Target, a STAS domain-containing protein from Actinomycetes: MSEPFPPPQAELCSVRRERQAVRLRGDIDLVNAAEIADRLVAEVEAGAWHLDLSEVDYCGVAGLRALLAACDALRARGGTLRLTCSPSVLRALEICELNRAGLELVAADPAGGEEAGW

Starting design, a 74-residue minibinder: MSEYARDHERLGRRLRAMATTPRARRLLPRLERIKRRLDRLDPEARASGDFREFRRTEREHSRLADRIWEASRQ

Predicted starting complex, target first:
């Protein structure tokens, strides 16, 4: 058995702090968006400035609001949040016109983003 | 109307404004049907605590939104 799927209902999306970045993997929707938002705001307040969303396969509108909460928290501290985004997250941000909010967006390499080193 | 329902309504308005090609416009009625399903499923999922059907439907909605977006950029 490969690495098990996240536990049902409780962990649709893993969140891991790595130095100044926070790596997210999985899905962000209405079920977990509030908890994700609280965690991201706390990490930004603790010094993070980069969210790695390259392994986020789905980010619904509730998830986008969680990303904005982190953006607002960092902006309140005078910083600009960097987002490394999968293609689907980039499209969602564009459709919702959130790619203009003073975020620094970086496209992930779908085939090998973690190893490619952007 | 819940905040979630308002967000999807806003998304729908943006997609309708972007859908200038015939291909994109033909997909809009289906998007509206899925949105109505989400509106029905939202209170049911909150009452039962079971969000599995709601989440599947939301992903269907999102995939269709992507198709409309792509068809609008042709």
């Amino acid at each position: 058995m490969s690495e098990p799927f996240p536990p049902p209902q409780a962990e649709l999306c893993s969140v891991r702090r790595e130095r100044q970045a926070v790596r997210l993997r999985g899905d962000i929707d209405l079920v977990n968006a509030a908890e994700i938002a609280d965690r991201l705001v706390a990490e930004v307040e603790a010094g993070a400035w980069h969210l790695d969303l390259s392994e986020v396969d789905y980010c619904g509108v509730a998830g986008l609001r969680a990303l904005l909460a982190a953006c607002d928290a960092l902006r309140a501290r005078g910083g600009t949040l960097r987002l490394t985004c999968s293609p689907s997250v980039l499209r969602a941000l564009e459709i919702c016109e959130l790619n203009r909010a003073g975020l620094e967006l970086v496209a992930a390499d779908p085939a090998g983003g973690e190893e490619a080193g952007w | 109307m819940s905040e979630y329902a308002r967000d999807h309504e806003r998304l729908g308005r943006r997609l309708r404004a972007m859908a200038t090609t015939p291909r994109a416009r033909r997909l809009l009625p289906r998007l509206e049907r899925i949105k109505r399903r989400l509106d029905r499923l939202d209170p049911e999922a909150r009452a039962s605590g079971d969000f599995r059907e709601f989440r599947r439907t939301e992903r269907e909605h999102s995939r269709l939104a992507d198709r409309i977006w792509e068809a609008s950029r042709q």

All structures and binding outcomes reported here were computed, not measured.

The site had a hydrophobic centre, formed by target L30, V31, Y58, V61 and I95, with charged residues at its edges. On binder helix 1, Y4 and H8 lay against target V61, E3 and D7 formed salt bridges with target R65, and L11 and L15 met target I95. Binder F51, in a loop, and F54, on helix 3, covered target L30. Further along helix 3, R59 paired with target D27 and D29, D66 paired with target R91, and W69 rested against target R91, E94 and I95.

Each round changed the incumbent, the best design up to that point, and was judged against it. Residues below belong to the binder unless marked as the target's.

In round 1, R14H+E58A produced much weaker predicted binding. R14, on helix 1, had touched target C96. E58, on helix 3, had lain against target Y58, close to the like charge of target D29. Alanine removed that possible repulsion but also most of the side chain. The variant could not be placed reliably on the target, and neither change could be blamed alone.

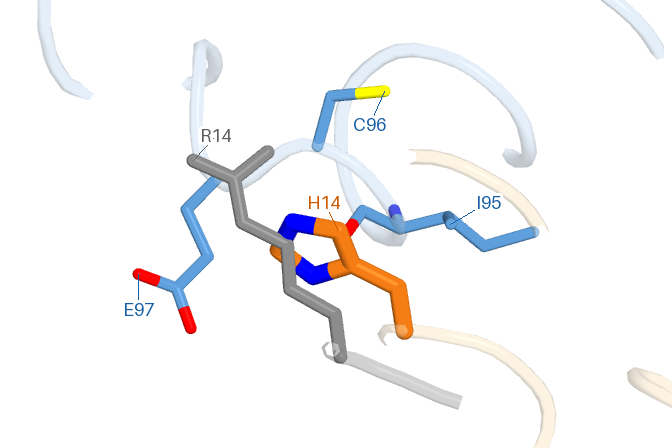
R14H near target I95, C96 and E97, with the old side chain in gray, the new one in orange and target residues in blue. The close-ups each come from a single predicted structure, whose polar contacts are dashed; some don't hold up in repeat predictions, and the text doesn't count them.

Round 2 concerned H8M, which greatly helped predicted binding. Both side chains at this helix 1 position contacted target V61, so the gain probably reflected a better match: methionine is flexible and nonpolar, and suits a valine surface more than a polar imidazole does. The gain came even though F51 lost contact with target L30 and R55 with target D29. H8M was carried forward in the new incumbent.

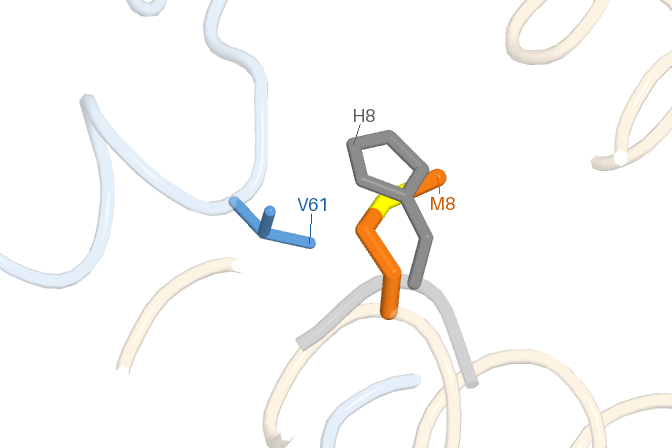
H8M beside target V61.

In the round 3 model, E58D appeared to leave the binder far worse at binding the target, and no dependable bound arrangement emerged. Aspartate keeps the negative charge but is one methylene shorter. The result suggested that the reach of glutamate mattered, perhaps for lying along target Y58 or for holding the carboxylate at a tolerable distance from target D29.

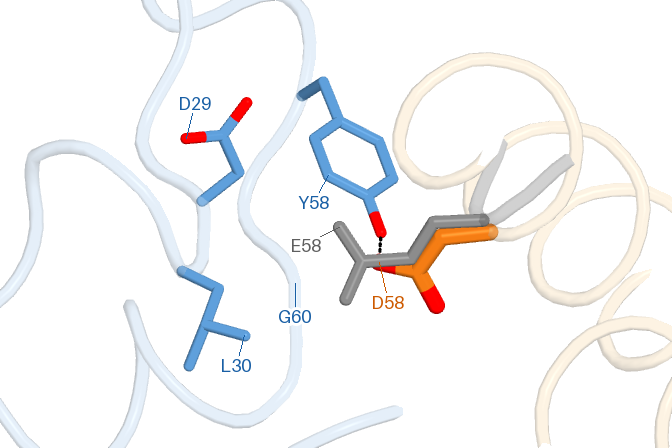
E58D among target D29, L30, Y58 and G60.

The round 4 mutant, R14Q+S62D, was classed by prediction as strongly affinity-reducing. In the incumbent, R14 formed a salt bridge with target E97, and S62, on helix 3, touched target Y58. Glutamine cannot supply that charge pairing, and aspartate would bring a charge up to the aromatic ring. Either could have contributed, but the complex was too uncertain to show new contacts.

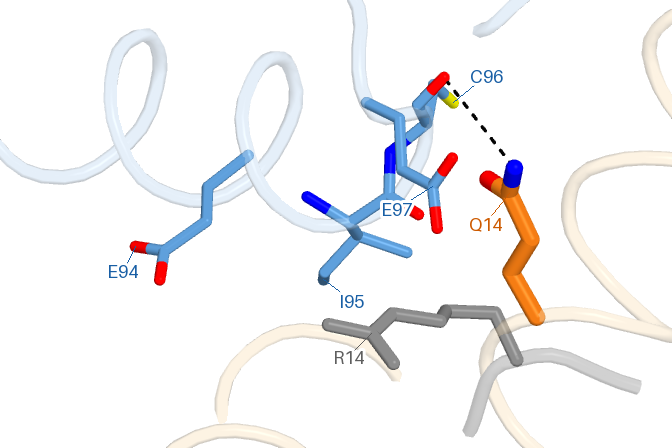
R14Q near target E94, I95, C96 and E97.

Given Y4F+W69Y in round 5, predicted binding dropped sharply. Y4 had contacted target L30 and V61, whereas F4, lacking only the hydroxyl, held no consistent contact. Y69 still met target R91 and I95 and formed a hydrogen bond to target E94, but offered a smaller ring than tryptophan. Reduced packing at either position could have explained the loss.

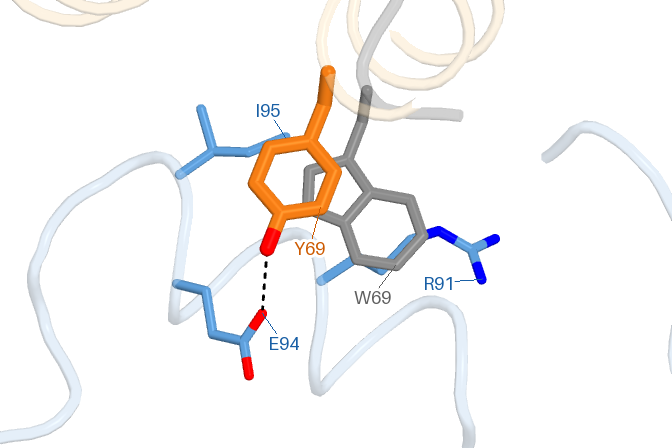
W69Y with target R91, E94 and I95.

What L15K+R73K produced in round 6 was much weaker computed binding. L15 had made a hydrophobic contact with target I95, a poor partner for a charged lysine, while R73, in the C-terminal loop, had no stable partner. This made L15K the more obvious suspect, although the changes were not separated and the variant's position on the target was unresolved.

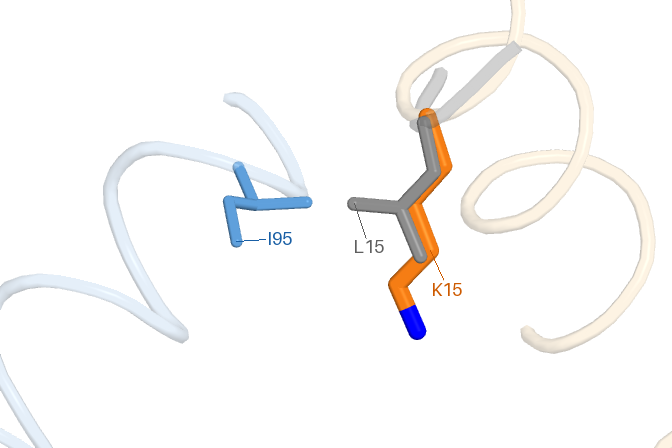
L15K beside target I95.

Round 7 turned to R59L+S62F, which badly hurt predicted binding. Leucine could not replace the salt bridges from R59 to target D27 and D29, and phenylalanine may have been too bulky where the small S62 met target Y58. Without a trustworthy model of the complex, both explanations remained inferences.

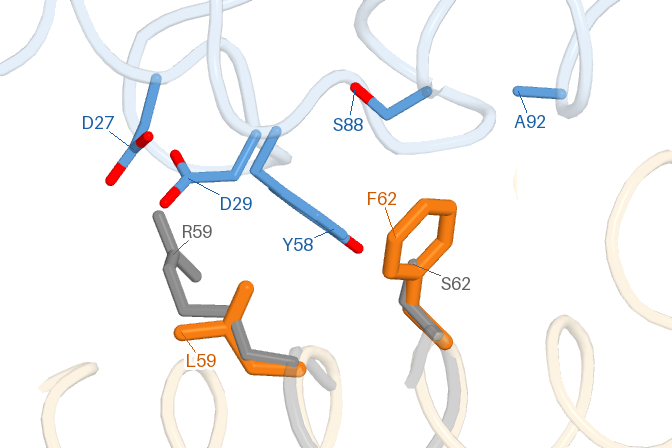
R59L+S62F with target D27, D29, Y58, S88 and A92.

As modelled in round 8, Y4R+F54W appeared to make the binder much poorer at binding. Y4 and F54 had both contacted target L30, from helices 1 and 3 respectively, and Y4 had also reached target V61. A charge at one position and a larger ring at the other may have disrupted this hydrophobic cluster; no reliable binding mode was found.

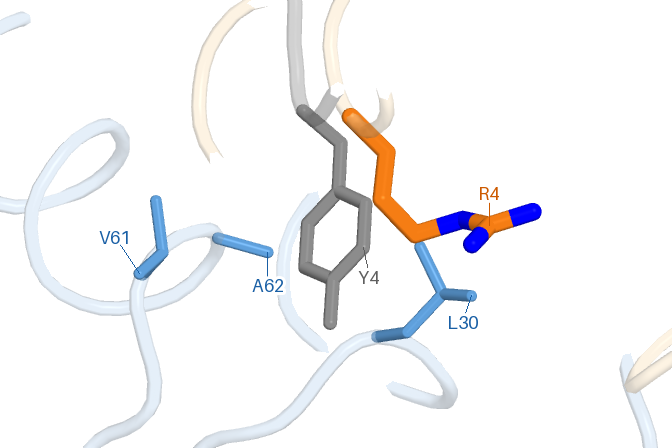
Y4R near target L30, V61 and A62.

In round 9, E3G+Y4K was predicted to be strongly affinity-reducing. Glycine removed the side chain that paired with target R65, and it also tends to weaken helices. Lysine replaced the ring that had covered target L30 and V61 with a flexible, charged chain. The variant's placement was uncertain, and the share of each change was unknown.

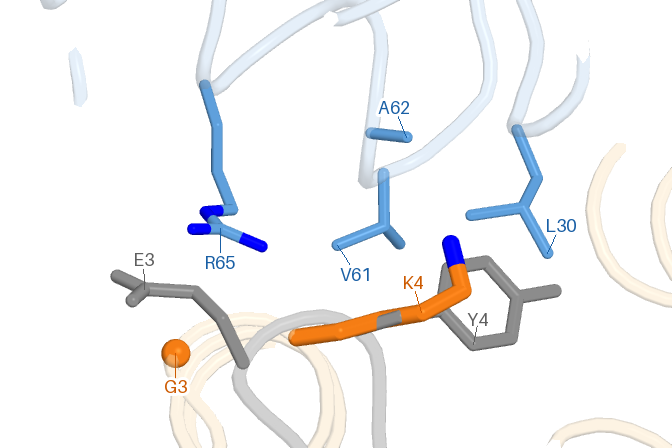
E3G+Y4K with target L30, V61, A62 and R65.

With R73A in round 10, computed binding fell, though less steeply than in the earlier losses. Neither arginine nor alanine at this loop position kept a consistent contact with the target, so the contacts did not explain the result. The H8M design remained the incumbent.

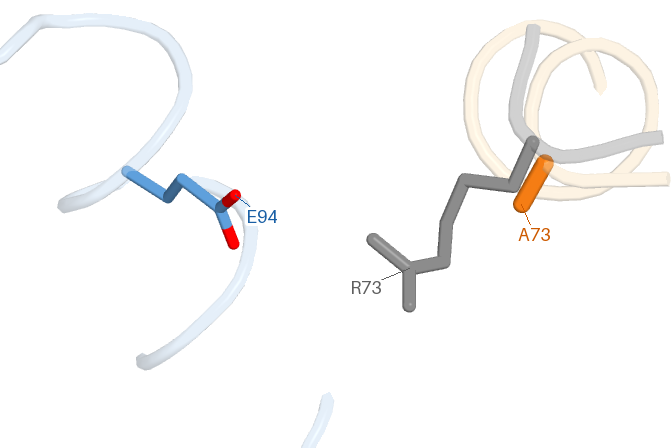
R73A near target E94.

In round 11, E58D+R59K yielded far weaker predicted binding, despite conserving both charges. D58 formed a hydrogen bond to target Y58 in place of the earlier packing. K59 still touched target Y58 and paired with target D27, but no longer with target D29. Packing of E3 against target R65 and of R55 against target V31 was also lost. Arginine's broad guanidinium group seemed better suited to spanning both acids, but E58D had already been damaging alone, so the cost of R59K was unclear.

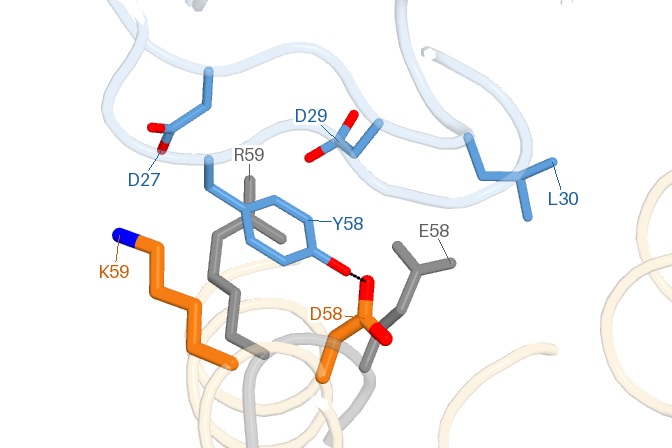
E58D+R59K among target D27, D29, L30 and Y58.

Round 12 dealt with L11F+R59Y, which severely impaired modelled binding. In the incumbent, L11 only grazed target V61, I95 and C96. Whether phenylalanine could fill that space was left open, since the complex was poorly defined and tyrosine had simultaneously removed the positive charge facing target D27 and D29.

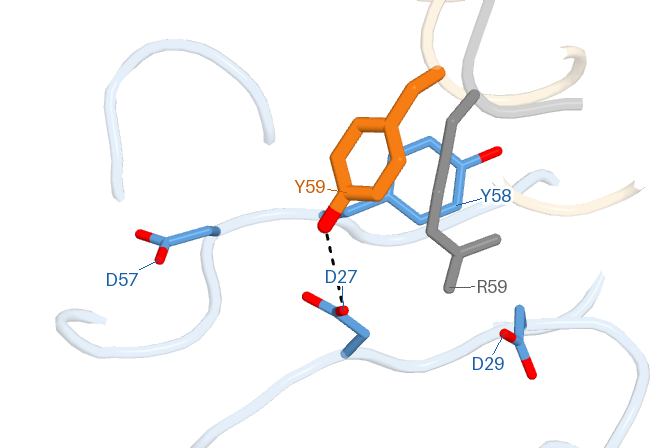
R59Y near target D27, D29, D57 and Y58.

In the round 13 model, D7E+E58F appeared to leave the binder far less able to bind. D7 had touched target V61 and paired with target R65, a geometry that a longer acid might not preserve. Phenylalanine removed the like charge near target D29 but added bulk beside target Y58. No credible bound structure was available to distinguish these effects.

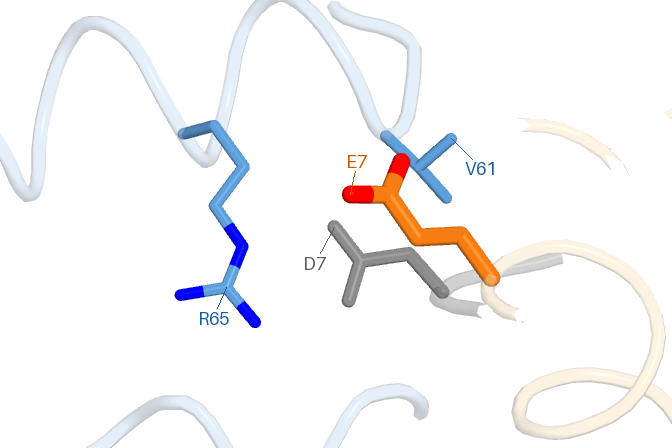
D7E near target V61 and R65, with the variant superimposed on the earlier design's pose.

The round 14 mutant, F51Y+E58Q, had a computed classification of strongly affinity-reducing. Tyrosine added a polar hydroxyl to a ring that had rested against target V31. Glutamine kept the length of E58 while removing its charge near target D29. Any relief of repulsion was insufficient to rescue the pair, which had no well-defined position on the target.

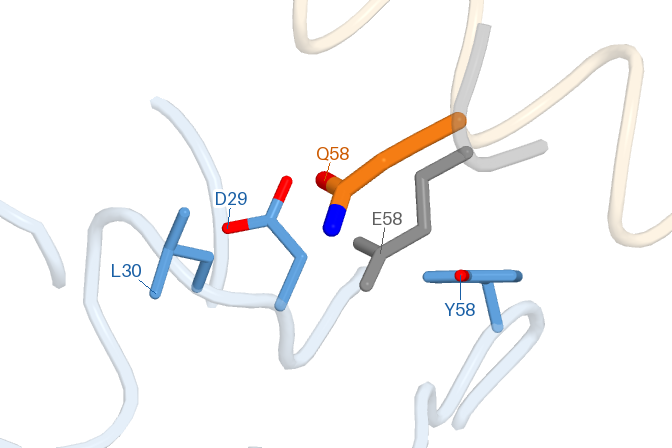
E58Q with target D29, L30 and Y58.

Given L11E in round 15, predicted binding dropped steeply. Glutamate lay against target I95 and C96, which leucine had only brushed, and R55 lost its contact with target L12. Closer contact was thus no benefit here, probably because a carboxylate pays to shed water against a nonpolar surface and gains no charged partner in return.

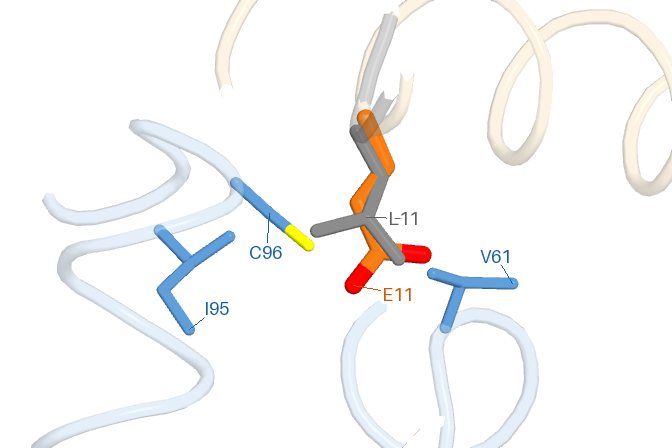
L11E beside target V61, I95 and C96.

What G12S+R59L produced in round 16 was much weaker predicted binding. G12, on helix 1, had made no lasting target contact, whereas leucine again removed the salt bridges to target D27 and D29. The variant could not be positioned with confidence. Every replacement of R59 had accompanied a large loss, which suggested a need for arginine, although none was tested alone.

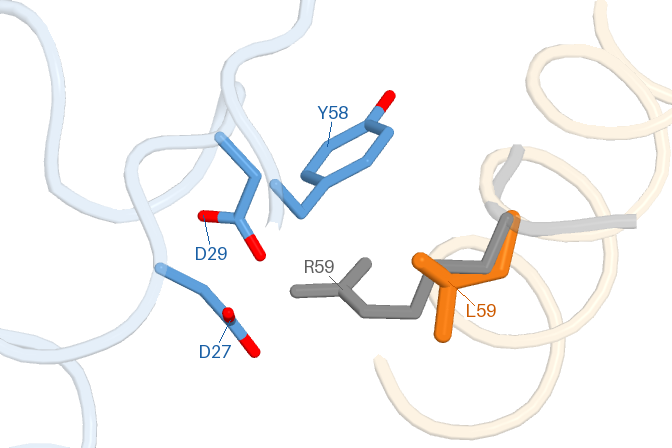
R59L near target D27, D29 and Y58.

Round 17 concerned R10E+R14I, which helped predicted binding. R10 had sat near the like charge of target R65; E10 removed that repulsion without forming a stable contact of its own. I14 gave up the salt bridge to target E97 and settled against target C96, a suitable neighbour for a nonpolar side chain, while L15 lost contact with target I95. Charge relief, hydrophobic packing or both could have accounted for the gain. Both changes joined H8M in the incumbent.

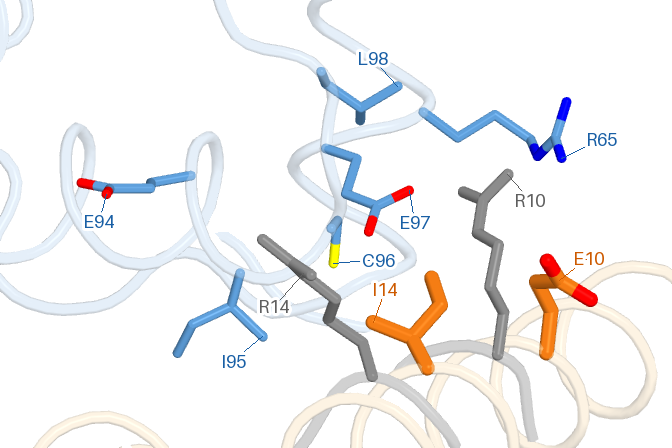
R10E+R14I with target R65 and the target stretch from E94 to L98.

As modelled in round 18, D42E+D66V appeared to leave the binder better at binding the target. On helix 2, the longer E42 reached target L30, whereas D42 had no regular contact. On helix 3, V66 exchanged a salt bridge with target R91 for nonpolar contact with target W118. Elsewhere, I14 gained contact with target E97, R46 met target L30, and R55 paired with target D27, while Y4 lost target V61 and M18 lost target I95. The gain may have come from this wider rearrangement and could not be assigned to one change. Both were kept.

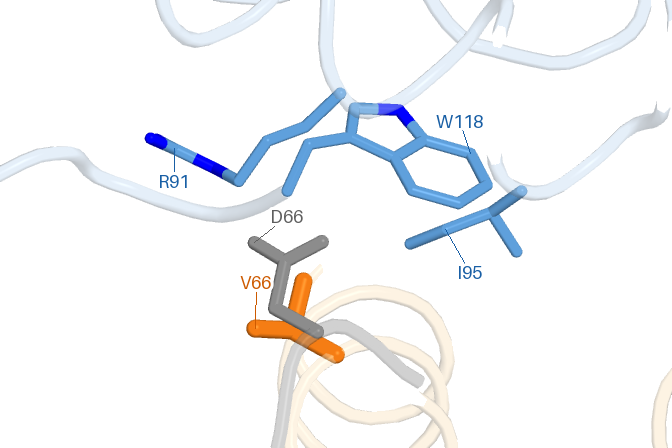
D66V near target R91, I95 and W118.

The best design overall carried H8M+R10E+R14I+D42E+D66V. It was predicted to bind far better than the starting design, and its interface was modelled with confidence.

Final sequence: MSEYARDMEELGRILRAMATTPRARRLLPRLERIKRRLDRLEPEARASGDFREFRRTEREHSRLAVRIWEASRQ

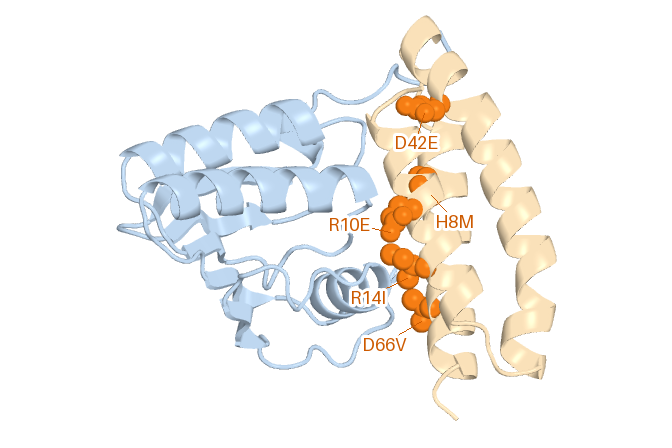
The whole final complex, with the target in pale blue, the binder in pale orange and side chains that differ from the start as orange spheres.

The predictions favored a binder that covered the target's hydrophobic centre and matched the charges around it. The clearest single gain came from a flexible, nonpolar methionine at position 8 against target V61. Nearby, aromatic Y4, F51 and F54 surrounded target L30, while W69 spanned target R91, E94 and I95. At the edges, acidic E3 and D7 paired with target R65, and R55 and R59 paired with target D27 and D29. E58 and the small S62 lay against target Y58, and S62 and R63 formed hydrogen bonds to the backbone of the target's C-terminal tail. The predictions also favored, on the evidence of pairs only, an acid at position 10 with a nonpolar residue at 14, and a longer acid at 42 with a nonpolar residue at 66.

The changes most directly disfavored were an acid at position 11, shortening E58 to aspartate, and trimming R73, which paired with target E94 in the final complex. Paired changes also argued, less directly, against replacing Y4 or R59. Removing a like charge was no guarantee of better predicted binding: it accompanied a gain at position 10, but every variant that replaced E58 fared much worse.